User: My target is a PCI domain-containing protein from a Candidatus Lokiarchaeota archaeon, possibly just one domain of it. The site is almost entirely helical, and the binder is a nanobody.

Target: MNIEEFIKQLNKAQDLMSQEKYKEAIVLLEELKEIDKETNLNYNLTHRLYQLSSNCQSLYNQKIILMHINEISKNSTSLTLQKLNQILKDEFKINLEEKILVREIELLILRGLLSCRIEDNKILF

Starting nanobody: QVQLVESGGGSVQAGGSLRLSCAASGKTDGVQYMGWFRQAPGKEREGVAALENTLGFTYYADSVKGRFTVSLDNAKNTVYLQMNSLKPEDTALYYCAALDEDPDDDDDTGSKLYWGQGTQVTVSA

Predicted starting complex, target first:
Amino acid sequence: MNIEEFIKQLNKAQDLMSQEKYKEAIVLLEELKEIDKETNLNYNLTHRLYQLSSNCQSLYNQKIILMHINEISKNSTSLTLQKLNQILKDEFKINLEEKILVREIELLILRGLLSCRIEDNKILF
Amino acid sequence: QVQLVESGGGSVQAGGSLRLSCAASGKTDGVQYMGWFRQAPGKEREGVAALENTLGFTYYADSVKGRFTVSLDNAKNTVYLQMNSLKPEDTALYYCAALDEDPDDDDDTGSKLYWGQGTQVTVSA
């Protein structure tokens, strides 16, 4: 795969992310990581590849978190980060460090999708 | 570690435009997301627009789509909110927010959201 083809595939992945097709984008980005390991094309392309991959995984995590938090908030005034992380692991196979989970929630707040706050390992609705 | 200073607020007639600025200073190398919130008297604070600094993804509240544009000047660590076709219901105190993904201060929790003090926008009929 040449540089122009690699750029075209990165653009395709970013377009899938814009359409909220995160799982499809993740599959493509993982394929590109294997190609990049073999070809070592360009430092800037490798950097963009890993930035897109990290961002896409984060957006996927946020989508799942938001769906679950909306359901839980109907029945509870708070939720521990540990309990949320266990649900994500058990039901969605999303395994996050707690600091990464906090970042995902902060991003949902910043994006205006979630109205809560985090205090001392708890999400307060 | 991160200070946010908003400017550009003021009074304008309905249909008018304003451009808000938010300059980030201090230890800003970990700031990857910036955004805007607003709060009208007697109402809950709501997200308005947000921007991911590296890849340029943007997010907007439905109430402002097509009228407001968020943008970034990377060289100045400054995010802007261009507000066009302003309506009286846009009257609010507008806050800048930033997500610092790597605060160095005694922090074991990871990322941290920082908030500005706000700038007033008043839209008269």

How do they meet?

Model: All structures and binding effects here come from computer modelling rather than measurement. Numbering runs sequentially along each chain, not by an antibody scheme.

The nanobody's CDR2 residues L55 and F57 cover target Q14, M17, Q51, L52 and N55. Binder Y33, F37, A50 and Y59 gather around target L107, I109, L110 and R111. From CDR3, L99, S111 and L113 meet target E106, while E101 forms a salt bridge with target R103. This design is the first incumbent, the best so far, against which a mutant is judged.

User: Up, down, or flat: binding after L113V?

Model: Down sharply, by prediction. In CDR3, L113 rests against target E106, whereas the valine mutant cannot be placed reliably on the target. Valine is shorter and branches nearer the backbone, so it may fail to reach that helix.

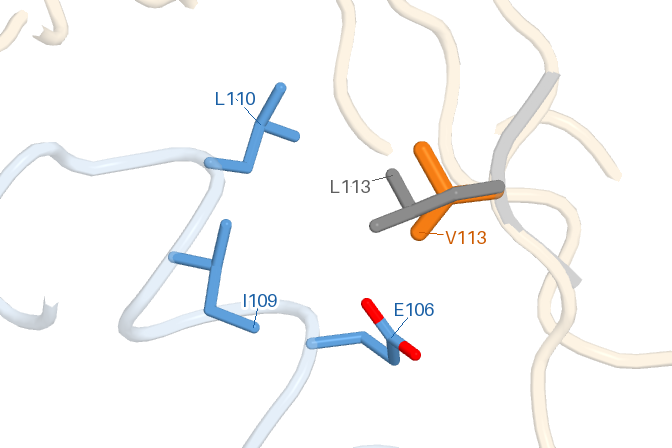
L113V near target E106, I109 and L110, with the old side chain gray, the new one orange and target residues blue. Only one of the repeated predictions is pictured each time, with dashes for its possible hydrogen bonds; the text goes by what most predictions agree on, which may be fewer bonds.

User: Does the K112Y mutant lose affinity for the target?

Model: Yes, much of the predicted affinity is lost. K112 in CDR3 only grazes target E106, and the mutant has no dependable binding geometry. So faint a contact does not explain the loss.

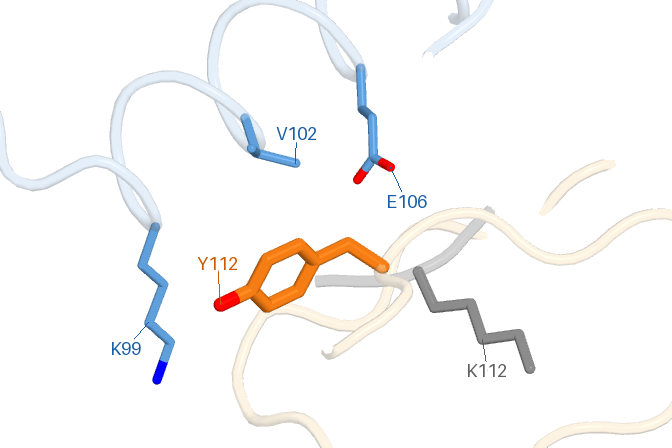
K112Y beside target K99, V102 and E106.

User: Is A50F/L99Y bad news for binding?

Model: Yes, the prediction is very bad news. A50 in CDR2 sits against target L110, and L99 in CDR3 against target E106 and L107. No convincing complex emerges with the aromatic rings. They may overcrowd this patch, though either substitution could be responsible.

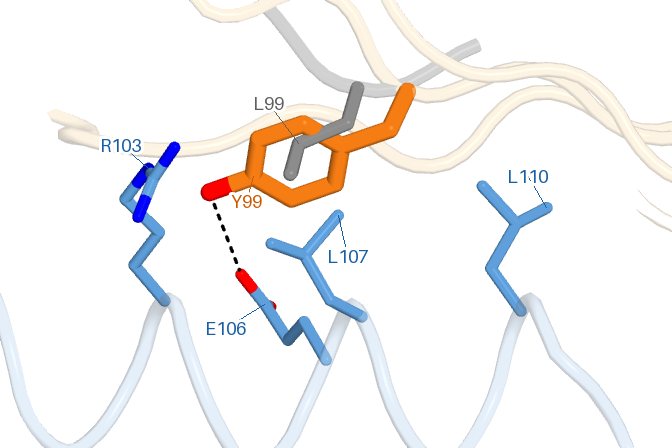
L99Y with target R103, E106, L107 and L110.

User: Would M34Y/T54I count as affinity-maturing?

Model: No, it severely erodes computed affinity. M34 in CDR1 just brushes target L110, as T54 in CDR2 does target Q51. The mutant's placement is uncertain, and these marginal contacts offer little explanation.

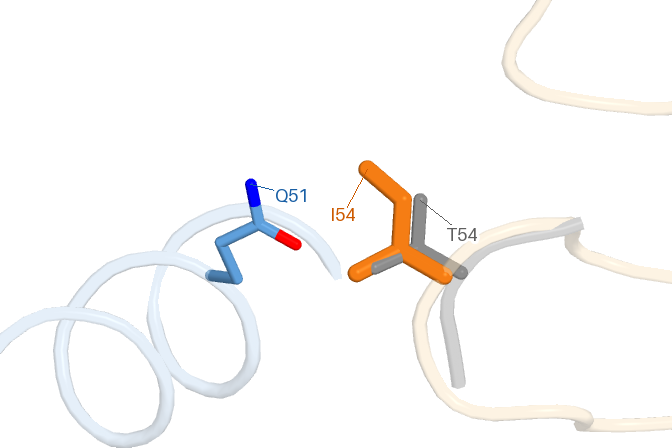
T54I next to target Q51.

User: Can I order G35D/T54N without worrying about losing binding?

Model: No, binding is expected to drop. G35 in CDR1 lies at the fringe of target L110, and binder T54 at the fringe of target Q51. The mutant finds no reliable fit. A charged aspartate beside leucine could be costly, but its effect is not separated from that of T54N.

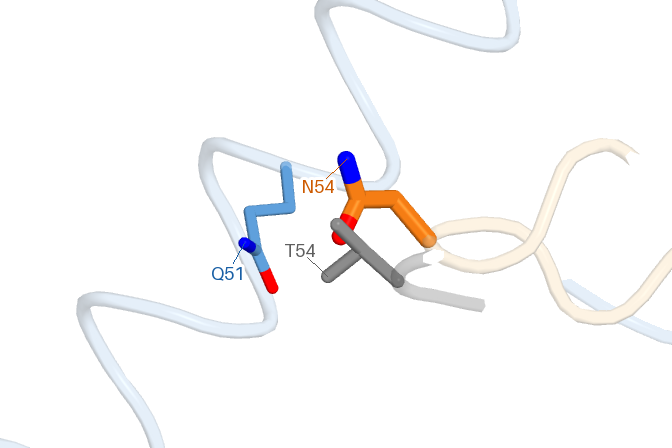
T54N laid onto the incumbent's pose, near target Q51.

User: Is binding up, down, or flat after G30S/M34Y?

Model: Far down in the model. G30 in CDR1 has no lasting target contact, binder M34 hardly reaches target L110, and the mutant's orientation is unresolved. Both mutants containing M34Y fare badly, which casts suspicion on that tyrosine without isolating it.

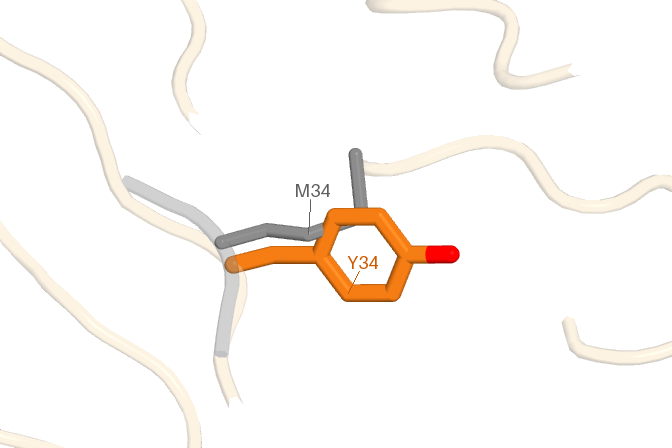
M34Y, with no target residue close enough to draw.

User: Does G35L/F57L lose affinity?

Model: Yes, a large loss is predicted. The F57 ring in CDR2 lies across target Q14, M17 and N55, while binder G35 skims target L110. The mutant yields no trustworthy complex. Leucine might cover less surface at 57, or demand room that is unavailable at 35.

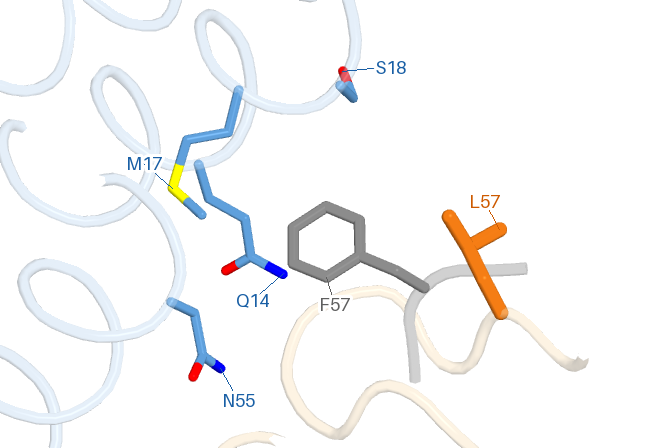
F57L among target Q14, M17, S18 and N55.

User: Is Y33V/F57I bad news for the binder?

Model: Yes, very bad news for modelled binding. Y33 in CDR1 hydrogen-bonds to target N55 and leans on target L107 and L110. Valine cannot make that side-chain bond, and isoleucine removes the ring at binder position 57. Either could explain why the mutant has no well-defined placement. The starting design remains the incumbent.

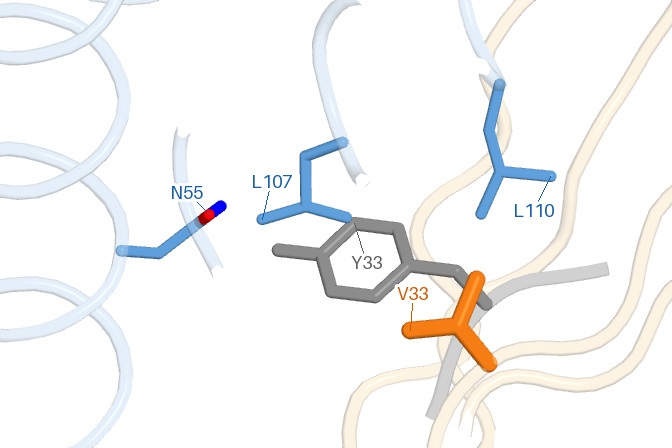
Y33V with target N55, L107 and L110.

User: Would Y33H/Y59F be considered affinity-maturing?

Model: Yes, it greatly raises predicted affinity. Binder H33 stays against target L107 but gives up the tyrosine's hydrogen bond to target N55 and its contact with target L110. In CDR2, F59 keeps the contact with target R111 and adds target L59. Binder A50 now meets target R111 too.

Removing the hydroxyl at binder position 59 may suit the neighbouring leucine, and the smaller histidine may let the surfaces settle together, but neither can be credited alone. Both carry forward in the new incumbent.

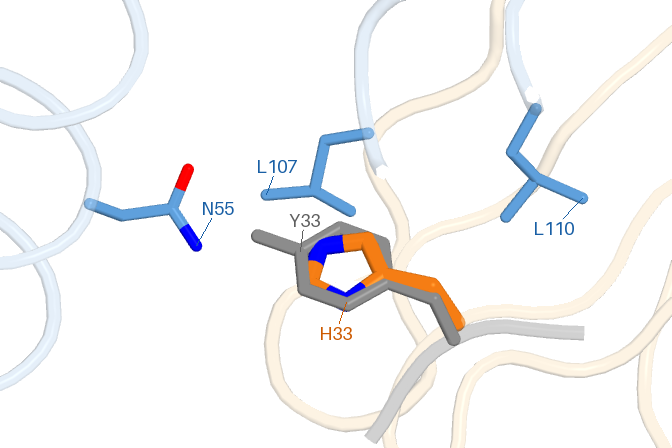
Y33H with target N55, L107 and L110.

User: Can I order H33N/L113F without risking binding?

Model: Yes, as far as predictions go: binding should hold steady. Binder N33 keeps the contact with target L107 and adds a hydrogen bond to target R111. Binder F113 retains target E106 and L110 but loses I109, which leucine reaches in the incumbent. Gain and loss may cancel, and neither substitution is kept.

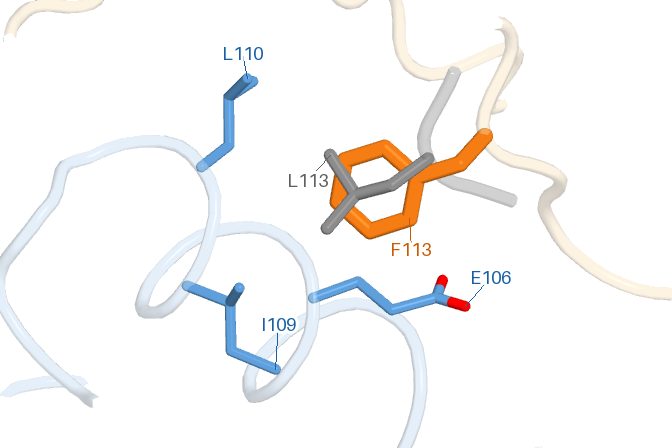
L113F beside target E106, I109 and L110.

User: Up, down, or flat with L55Y?

Model: Down, the model says. Binder L55 nestles against target Q51, L52 and N55, with a backbone hydrogen bond to target Q14. Tyrosine adds packing against target Q14 and R48 and a hydrogen bond to Q51, but loses the backbone bond and the N55 contact. What it gives up seems to matter more than what it adds.

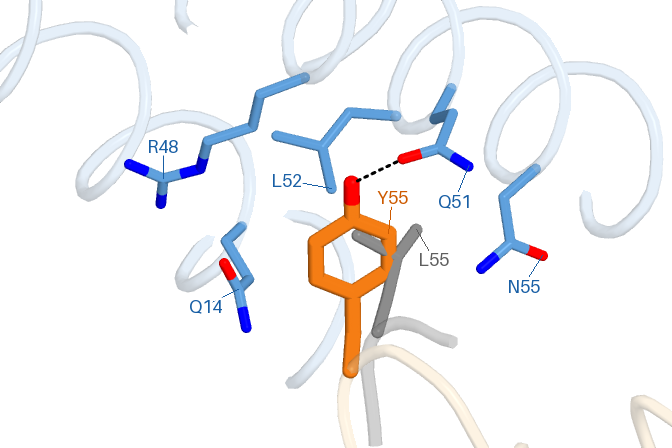
L55Y among target Q14, R48, Q51, L52 and N55.

User: Does the F59L/L113F mutant lose affinity?

Model: Yes, computed affinity falls steeply. Binder F59 contacts target L59 and R111, and binder L113 contacts target E106, I109 and L110, but the mutant cannot be positioned with confidence. Since L113F is tolerated alongside H33N, losing the ring at 59 is the likelier cause, though that is not tested alone.

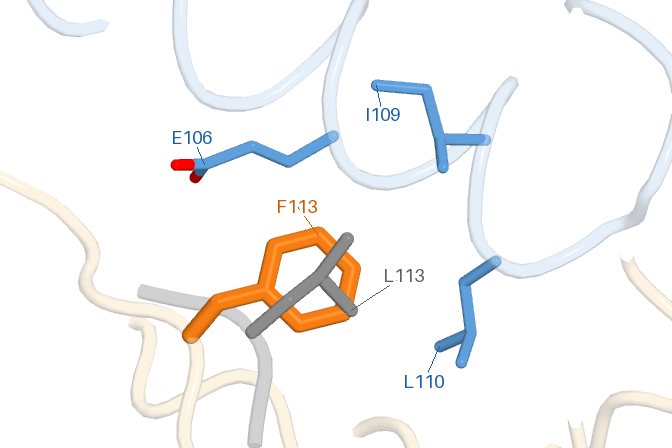
L113F near target E106, I109 and L110.

User: Is F57M bad news for binding?

Model: No, it is predicted to be neither good nor bad. Binder F57 spans target Q14, M17, L52 and N55, whereas methionine touches target M17 and L59. A long, flexible, nonpolar chain apparently compensates by packing differently. The incumbent keeps F57.

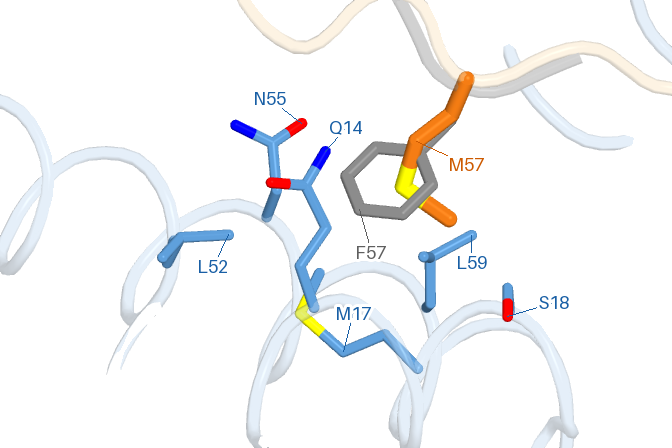
F57M with target Q14, M17, S18, L52, N55 and L59.

User: Would A50P mature affinity?

Model: No, it heavily erodes modelled affinity. Alanine and proline both sit against target L110 and R111, so the contacts do not account for it. Proline restricts the backbone and lacks an amide hydrogen, which may strain the start of CDR2.

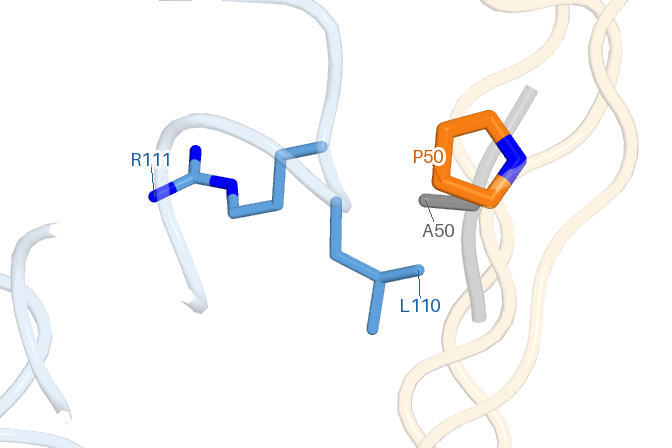
A50P beside target L110 and R111.

User: Can I order L55F without fear of losing binding?

Model: Yes, binding is expected to improve. Binder F55 preserves leucine's contacts with target Q51, L52 and N55 and the backbone hydrogen bond to target Q14, while adding packing against Q14. Binder E52 also gains a hydrogen bond to target N55. The contrast with tyrosine suggests that a ring fits here, but a hydroxyl draws it into a less favorable arrangement. L55F joins the incumbent.

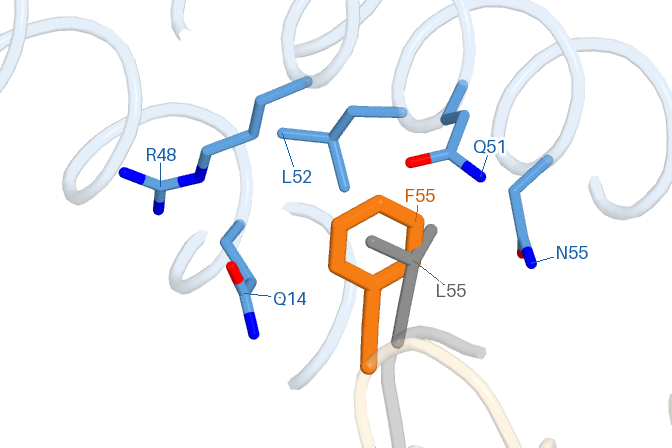
L55F among target Q14, R48, Q51, L52 and N55.

User: Up, down, or flat: binding after N53L/A97I?

Model: Up, by prediction. At the base of CDR3, A97 scarcely reaches target L110, while isoleucine rests against it, plausibly filling a hydrophobic gap. Position 53 in CDR2 makes no consistent target contact before or after. The contacts point to A97I, but N53L could help through loop shape. The new incumbent carries both.

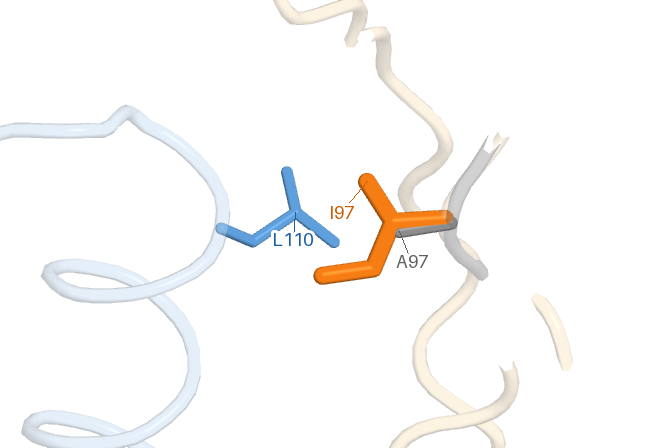
A97I next to target L110.

User: Does M34W lose affinity?

Model: Yes, predicted affinity drops a long way. Tryptophan, like methionine, only brushes target L110. Elsewhere, binder F37 gains a contact with target G112 and binder F57 loses target N55. Position 34 usually faces a nanobody's core, so a bulky ring may distort the binding surface from within, which would also fit the M34Y mutants.

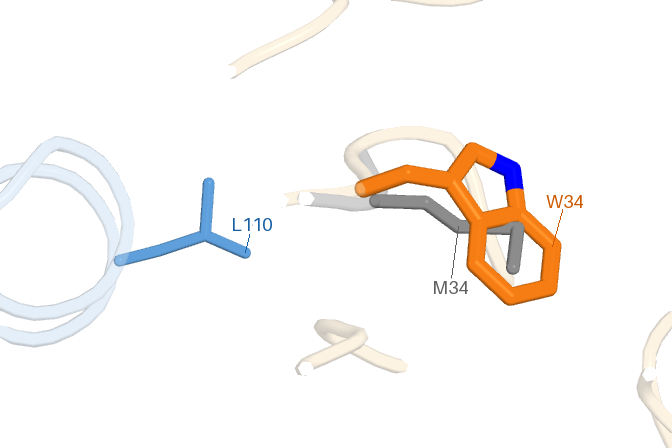
M34W near target L110.

User: Is T54I by itself bad news?

Model: No, computed binding is about the same. Isoleucine turns threonine's glancing touch on target Q51 into packing, without evident benefit, so T54 stays. This further implicates M34Y in the M34Y/T54I loss, although the surrounding sequence now differs.

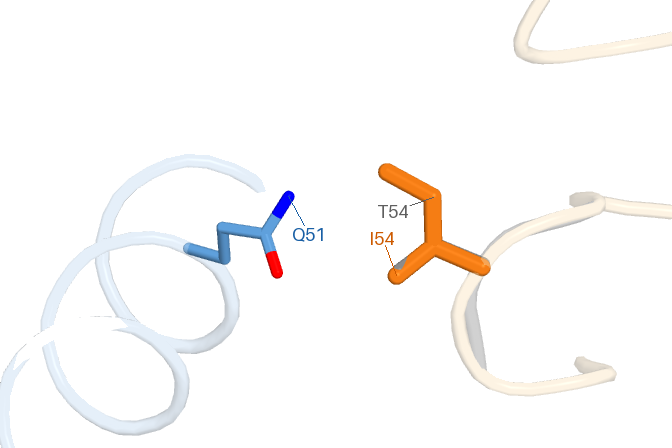
T54I beside target Q51.

User: Which design is best overall?

Model: The incumbent carrying Y33H/N53L/L55F/Y59F/A97I. It is predicted to bind far better than the start, with a confidently modelled interface.

Final sequence: QVQLVESGGGSVQAGGSLRLSCAASGKTDGVQHMGWFRQAPGKEREGVAALELTFGFTFYADSVKGRFTVSLDNAKNTVYLQMNSLKPEDTALYYCIALDEDPDDDDDTGSKLYWGQGTQVTVSA

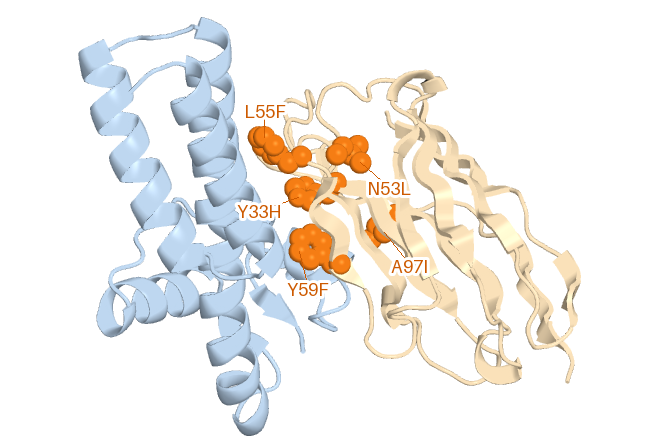
The whole final complex, with the target pale blue, the binder pale orange and side chains that differ from the start as orange spheres.

User: What does this target want from a binder?

Model: The predictions favor nonpolar rings in CDR2: F55 against target Q14, Q51, L52 and N55, F57 over the patch around target M17, and F59 against target L59 and R111. Methionine is an acceptable alternative at 57. Binder E52 supplies a hydrogen-bond partner for target N55.

Around target L107, I109 and L110, they favor snug, mostly hydrophobic packing from binder H33, framework F37, I97, L99 and L113, with a small A50 beside target R111. Binder E101 meets target R103, and binder S111 hydrogen-bonds to target E106, though neither is varied. The gains with H33, F59 and I97 all come from paired substitutions.

The predictions argue against large aromatics at binder position 34, proline at 50, tyrosine at 55 or 112, and valine at 113. Less certainly, because the evidence is paired, they discourage replacing G35, putting rings at 50 and 99, or trading F59 for leucine. They favor extra bulk where it extends the packing while preserving the contacts already there.